# Mutations at a minibinder interface with a helix-turn-helix protein

The target is a helix-turn-helix domain-containing protein from Pseudomonadota.

Target sequence: DLERALIKGLILAQPNNYSEALQQGFGGRPPHYLLRAREFLQANARETLSLEDVERAAGVSRFKLFEGFRRYFGVSPMSYLKHYRLAAVREEILASGGARSISTIALGWGFSHLGRFSVDYRKRFEETPSMTQRRAARRS

Starting binder sequence: SNESREEKEEEIMAIFEPMFVETIKLIERVVKKEHPEMDEEDRKELIYELEDKLFDALMEIRDALL

Computed backbone of the complex, before any changes:
Amino acid sequence: DLERALIKGLILAQPNNYSEALQQGFGGRPPHYLLRAREFLQANARETLSLEDVERAAGVSRFKLFEGFRRYFGVSPMSYLKHYRLAAVREEILASGGARSISTIALGWGFSHLGRFSVDYRKRFEETPSMTQRRAARRS
Amino acid sequence: SNESREEKEEEIMAIFEPMFVETIKLIERVVKKEHPEMDEEDRKELIYELEDKLFDALMEIRDALL
């Protein structure tokens, strides 16, 4: 359980450095359909997306998409997108030195329910978006 | 033929895939019908959460059968 949590966190936090080191021991490189799906999600993360959009990009059924994402990325496709978006919001807060509105950044990354976003952000990063912003302002 | 764990898993997943497909159709229909007042984005979030739970439940059952 702890091992799986650590592996999932490392995969989501650092897409390439750690993933490359573990791919040979973790079941190999993801199949091309999963790479297409991941790239599609990342390239369109600011847009409104559906599971149907991801299915079309990957060229596989929803069931196979879920299986592949769970096996190689540890989460479902839409959970993957949520975690990617959360990281992108955090990066934008830090890059702006805390100068931009958190709600504007979150809405720009596709979060429509800001209360839910704040809860999910805190679960992911163990601090609120406001705490990140205050730290970024002190360090800029 | 017999019982590699891989063959057993494939058989289980072949049964589970149509169950998953039909159940997500039901989820989408019921949520849209029973929650017409819900914002479209909140409705999509609920549907995706339920689909995640469904898939996880099927994988837990698969693991118990293997």

All structures and binding effects described here are computational predictions, and none has been measured.

1. The first mutant, I24H, is compared with the starting binder, which serves as the baseline until a mutant improves on it. I24, in the binder's first helix, rests against target R62. With histidine swapped in, the binder is predicted to bind more weakly. H24 forms a hydrogen bond to R62, but this apparently does not repay the loss of nonpolar contact with the arginine.

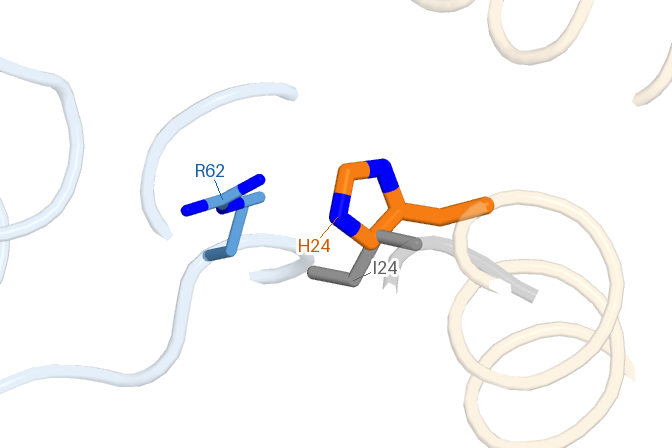
I24H beside target R62, with the old side chain in gray, the new one in orange and target residues in blue. Here and below, any dashes link polar atoms that lie close in one sampled model; the text counts only contacts that most of the models share.

2. E51D shortens a glutamate in the binder's second helix that forms a salt bridge with target R62. With it in place, the target is predicted to be engaged less well than by the baseline. D51 lies against target F66 and no longer pairs with R62, so the lost bridge is the likely cost in this setting.

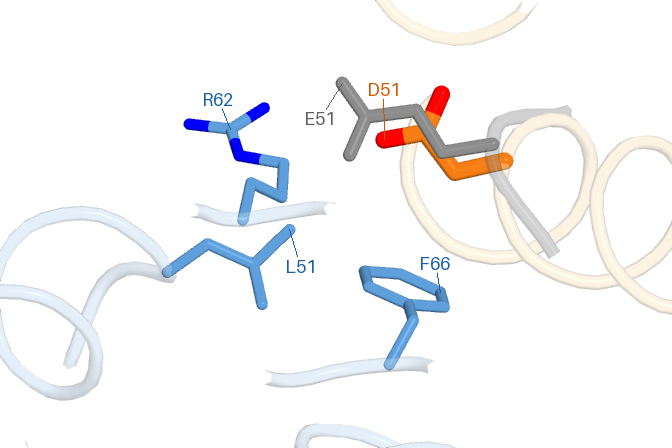
E51D with target L51, R62 and F66.

3. E41D+Y48K alters the second helix, where E41 only grazes target S112, while Y48 contacts target L51 and M78 and hydrogen-bonds to the L51 backbone. The predicted effect is a large reduction in binding. D41 gains a hydrogen bond to target H113, but K48 gives up L51 and brings a positive charge near target K82. The lysine is the likelier culprit, although the pair does not isolate it.

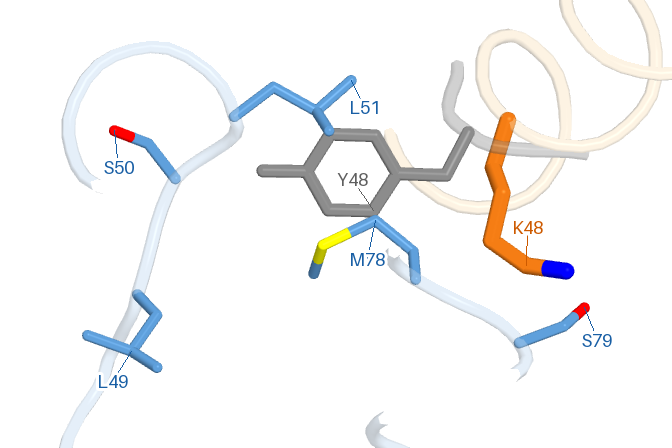
Y48K with target L49, S50, L51, M78 and S79.

4. Y48L+F55Y replaces the same tyrosine together with F55, which sits among target F63, F66, E67 and R70. The exchange yields a far weaker binder in the prediction. Y55 keeps those neighbors, whereas L48 retains only M78. Leucine cannot donate the hydrogen bond to the target's L51 backbone, which may explain the loss, though the added hydroxyl at position 55 could also contribute.

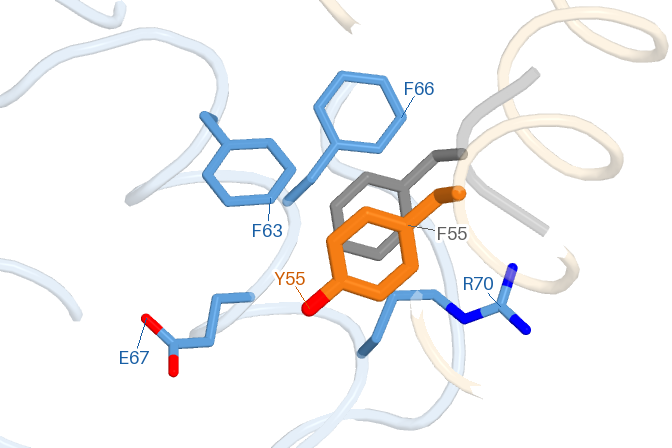
F55Y with target F63, F66, E67 and R70.

5. E17Q+E28D changes two acids in the first helix. E17 hydrogen-bonds to target S61 and touches F63, and E28 bridges to target R62 while lying near target E52. With both mutations present, modelled engagement is worse than the baseline's. Q17 keeps F63 but loses the hydrogen bond, and D28 makes no persistent contact. Either lost polar interaction could be responsible.

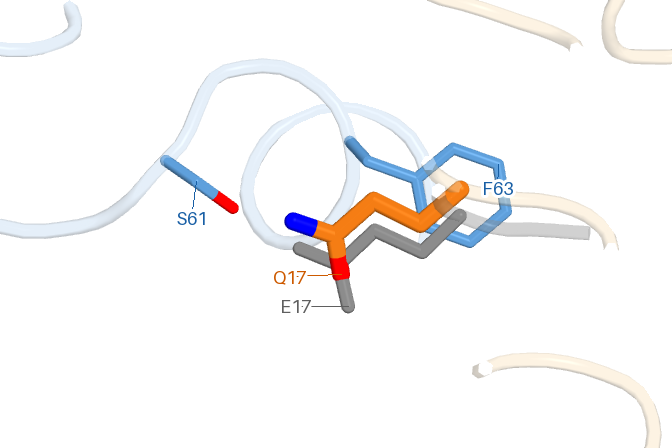
E17Q with target S61 and F63.

6. F55Q puts an amide in place of the ring that lies among target F63, F66, E67 and R70. Its effect is to reduce predicted binding sharply. No reliable bound arrangement emerges, so new contacts cannot be assigned. Since the mutation is made alone, it suggests that this partly aromatic surface needs a large nonpolar partner.

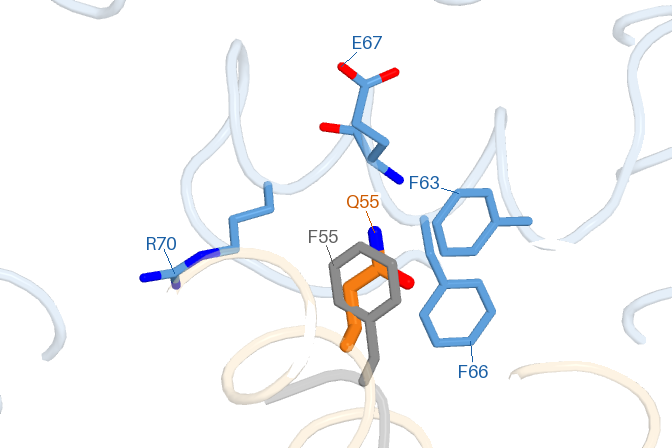
F55Q with target F63, F66, E67 and R70.

7. M13I+D56W changes both helices: M13 touches target F63 and E67, and D56 forms a salt bridge with target R70. Once these are swapped in, the binder is expected to be far weaker. I13 reaches only F63, and W56 lies against R70 without complementing its charge. Binder D52 also loses its hydrogen bond to target S76. Added bulk seems a poor substitute for the ion pair, but the shorter residue at position 13 may share the blame.

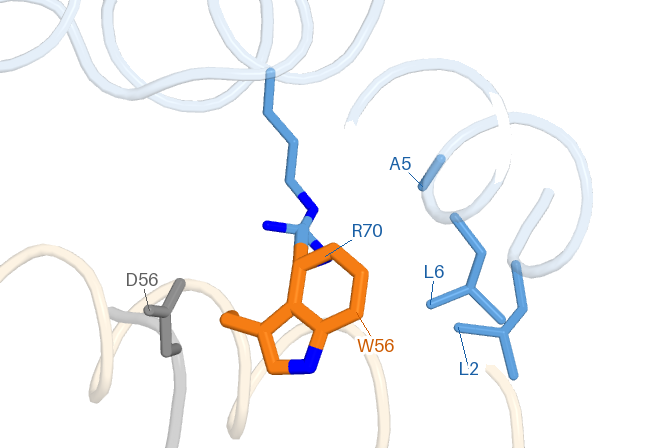
D56W with target L2, A5, L6 and R70.

8. E51D+D52E exchanges the lengths of neighboring acids, of which E51 pairs with target R62 and D52 hydrogen-bonds to target S76. With this pair in place, the target is predicted to be engaged better, and the mutant becomes the baseline. D51 now both bridges to R62 and touches F66, while the binder's new E52 keeps the S76 bond and reaches target R70. Elsewhere, binder D42 gains a hydrogen bond to target H113, and Y48 meets target S50. Because E51D alone was unfavorable, the gain presumably depends on the longer acid at position 52, either by itself or in combination.

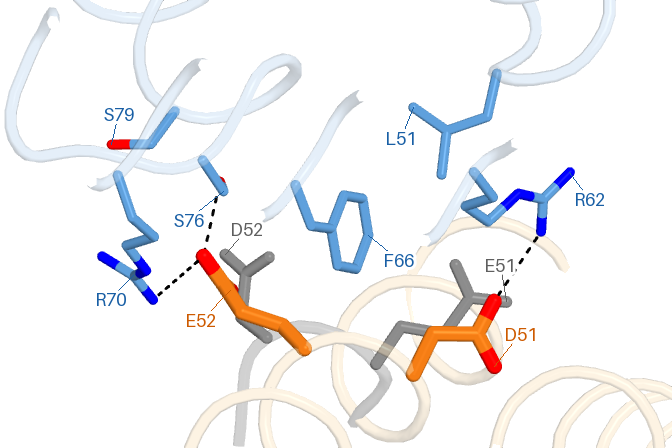
E51D+D52E with target L51, R62, F66, R70, S76 and S79.

9. V21L lengthens a first-helix residue that has no persistent contact with the target. The mutation boosts predicted binding and is carried forward with E51D+D52E as the new baseline. L21 reaches target S61, so the extra carbon probably fills space that valine leaves open beside the existing interface.

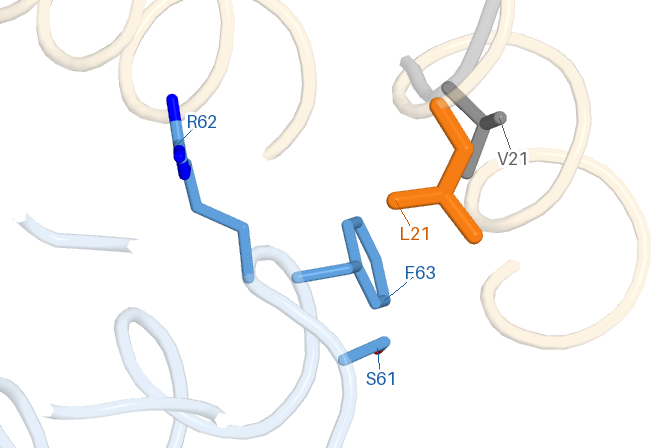
V21L with target S61, R62 and F63.

10. F16M replaces a first-helix ring that leans on target F63. With methionine substituted, the binder is predicted to bind about as well as the baseline, which is retained. M16 touches F63 too, suggesting that nonpolar contact suffices here without an aromatic ring.

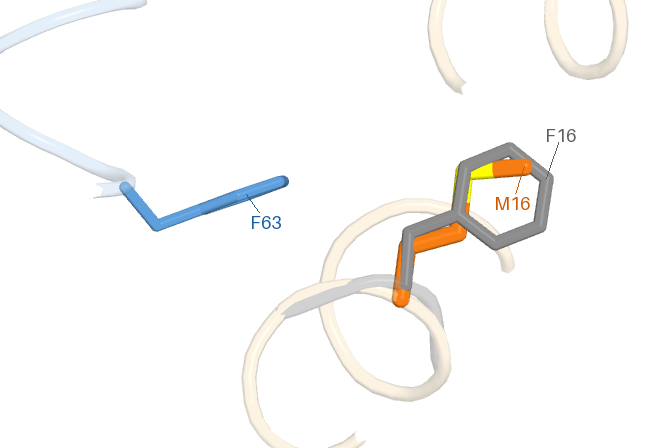
F16M with target F63.

11. E17L+D42L replaces two acids with leucine. E17 hydrogen-bonds to target S61 and touches F63, while D42 lies against target H113 and hydrogen-bonds to it. With both leucines present, computed engagement is far worse, and the complex has no dependable geometry. Leucine can make neither hydrogen bond, which is a plausible cause, but the two contributions cannot be separated.

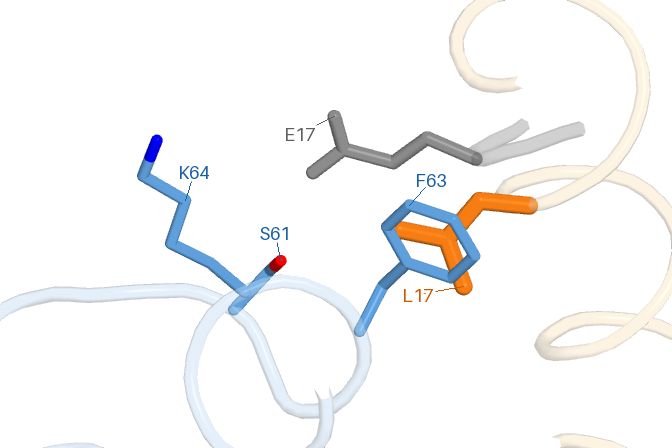
E17L, laid onto the earlier design's pose, with target S61, F63 and K64.

12. E40P+K44Q affects the early part of the second helix, where E40 has no lasting target contact and K44 hydrogen-bonds to the backbone of target L49. The pair leaves predicted binding essentially as it was and is not adopted. Neither new residue holds a steady contact, though binder E41 gains a hydrogen bond to target S112. The K44 bond therefore appears dispensable, or at least replaceable.

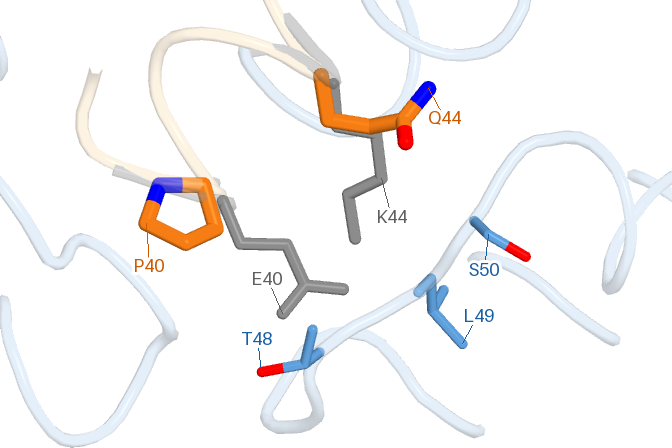
E40P+K44Q with target T48, L49 and S50.

13. E10A+D51S combines a change at E10, which makes no regular target contact, with one at D51, which pairs with target R62 and touches F66. Swapping these in gives a far weaker predicted binder. A10 remains out of contact, and S51 keeps F66 but offers R62 only a neutral hydrogen bond. Binder Y48 shifts its contacts, while I24 and K44 lose theirs. The missing charge at position 51 is the most direct explanation, although E10A is not excluded.

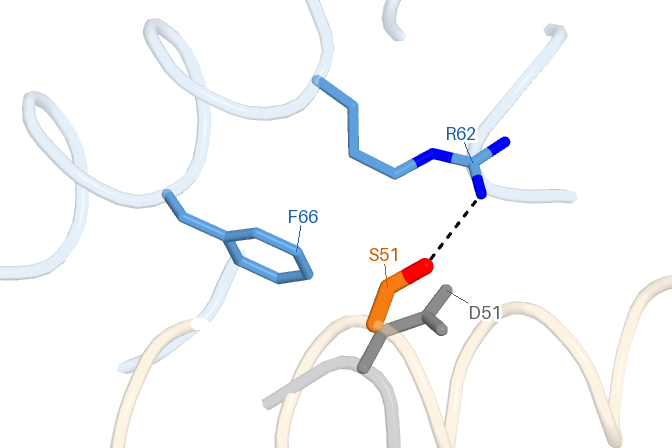
D51S with target R62 and F66.

14. L21R+E52N replaces the leucine beside target S61 and the binder glutamate that, in this baseline, touches target F66 and hydrogen-bonds to S76. With these in place, the target is predicted to be engaged far less well. R21 finds no stable partner, and N52 trades F66 and S76 for a hydrogen bond to target R70. Both mutations also make the binder more positive near target arginines, which may compound the lost contacts.

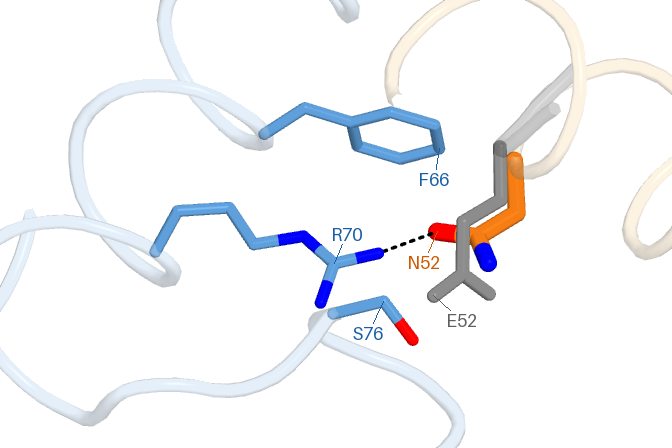
E52N with target F66, R70 and S76.

15. D56E lengthens the acid paired with target R70. It leaves modelled binding about unchanged, and the baseline keeps D56. E56 preserves the salt bridge, and both it and binder M59 lie against R70, although the binder's own R62 now comes near that like charge. Charge seems to matter more than length at this position.

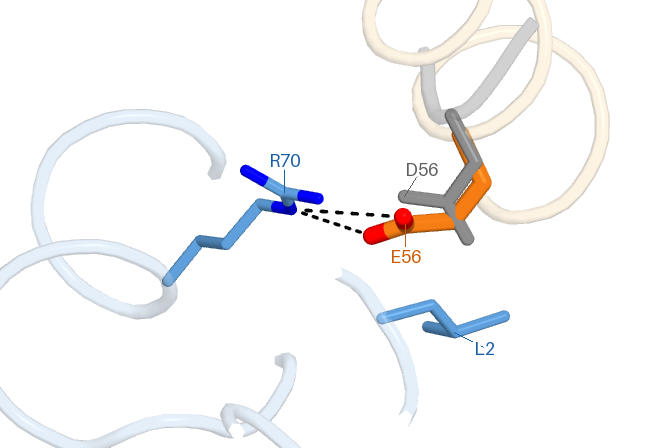
D56E with target L2 and R70.

16. F20L replaces the first-helix ring that contacts target R62, F63 and F66. With leucine swapped in, the binder is predicted to be far weaker, and no trustworthy placement on the target is found. Leucine is still hydrophobic, so this single mutation points to a need for the size or flat aromatic face of phenylalanine.

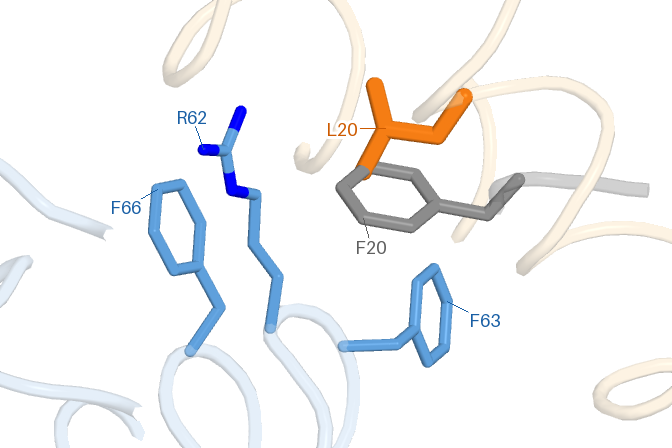
F20L with target R62, F63 and F66.

17. F55R+D56Y changes F55, here touching target F63, F66 and E67, and D56, the partner of target R70. With both installed, predicted engagement falls far below the baseline, and the binding mode is unresolved. The pair puts a positive charge against an aromatic patch and removes the acid facing R70. Either could be damaging, in keeping with mutants 6 and 7.

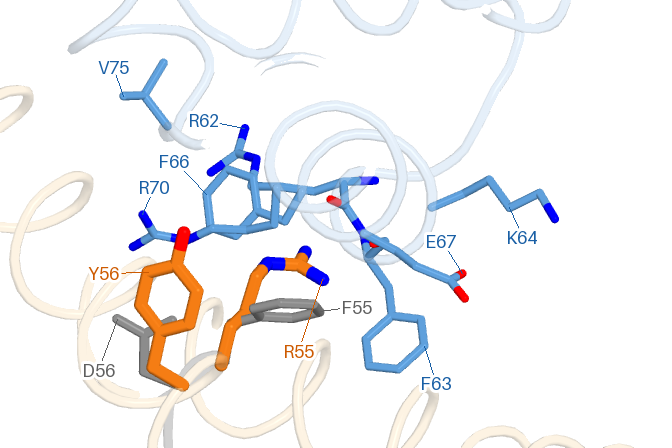
F55R+D56Y, laid onto the earlier design's pose, with target R62, F63, K64, F66, E67, R70 and V75.

18. E45D+D51I alters the acids that bridge to target R116 and R62, respectively. The effect is a large drop in predicted binding. D45 keeps its bridge, whereas I51 touches F66 but cannot pair with R62. Binder L21 and M59 also lose contact with target S61 and F63. As in mutants 2 and 13, the decline accompanies loss of the salt bridge from position 51, making that the likely cause.

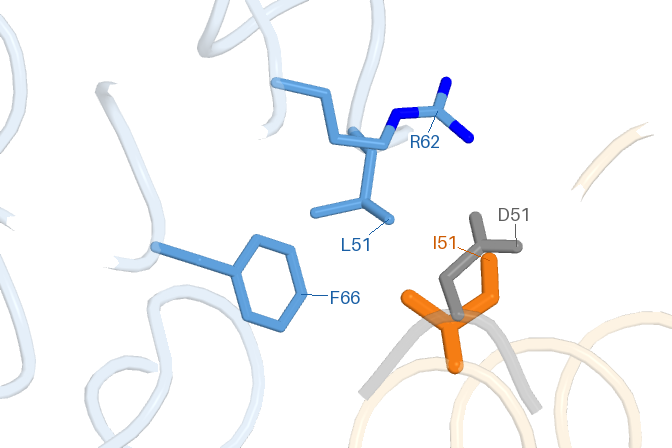
D51I with target L51, R62 and F66.

19. E45K+Y48I reverses the charge facing target R116 and replaces the tyrosine that contacts target S50, L51 and M78 and bonds to the L51 backbone. The resulting binder is predicted to be weaker than the baseline. K45 sets a like charge beside R116, I48 retains only contact with L51, and binder D42 and K44 lose their hydrogen bonds. Repulsion and the loss of tyrosine probably both contribute.

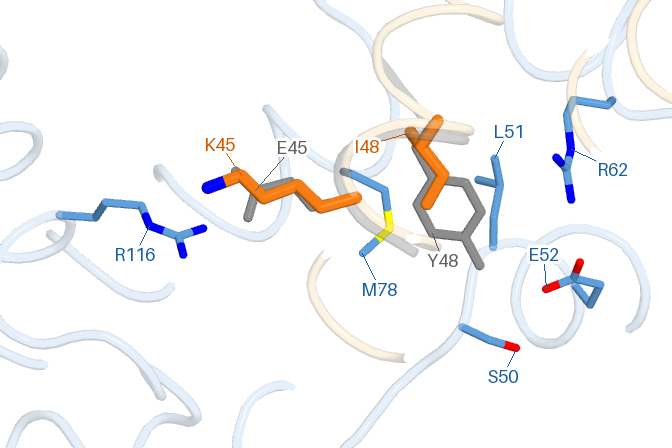
E45K+Y48I with target S50, L51, E52, R62, M78 and R116.

The best design overall is mutant 9, which carries V21L+E51D+D52E. It is predicted to bind far better than the starting design, with a confidently modelled interface.

Final binder sequence: SNESREEKEEEIMAIFEPMFLETIKLIERVVKKEHPEMDEEDRKELIYELDEKLFDALMEIRDALL

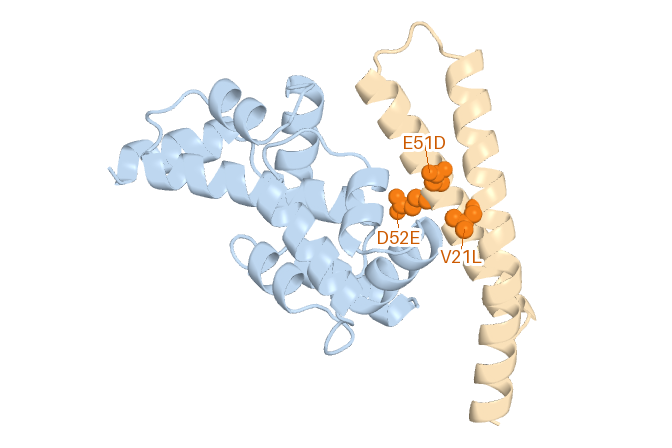
The final complex, with the target in pale blue, the binder in pale orange and side chains that differ from the start as orange spheres.

For this target, the predictions favor an aromatic center bordered by acids. Binder F20 and F55 cover target F63 and F66, and single mutations argue against leucine at 20 or glutamine at 55. Nonpolar side chains extend this center: leucine at 21 against target S61, isoleucine at 24 against target R62, and phenylalanine or methionine at 16. Tyrosine appears preferable at 48, where it combines contact with target M78 and a hydrogen bond to the target's L51 backbone, although it was only ever replaced alongside another residue.

Around this center, the predictions favor acids at binder positions 51, 56 and, less certainly, 45, facing target R62, R70 and R116. Either acid serves at 56, while aspartate at 51 is favored only together with glutamate at 52, which bonds to target S76. The hydrogen bonds from binder E17 to target S61 and from D42 to target H113 also seem worth preserving, on evidence from paired mutations. The changes to avoid are shrinking the central rings, neutralizing these acids and placing positive charges beside the target's arginines and lysines.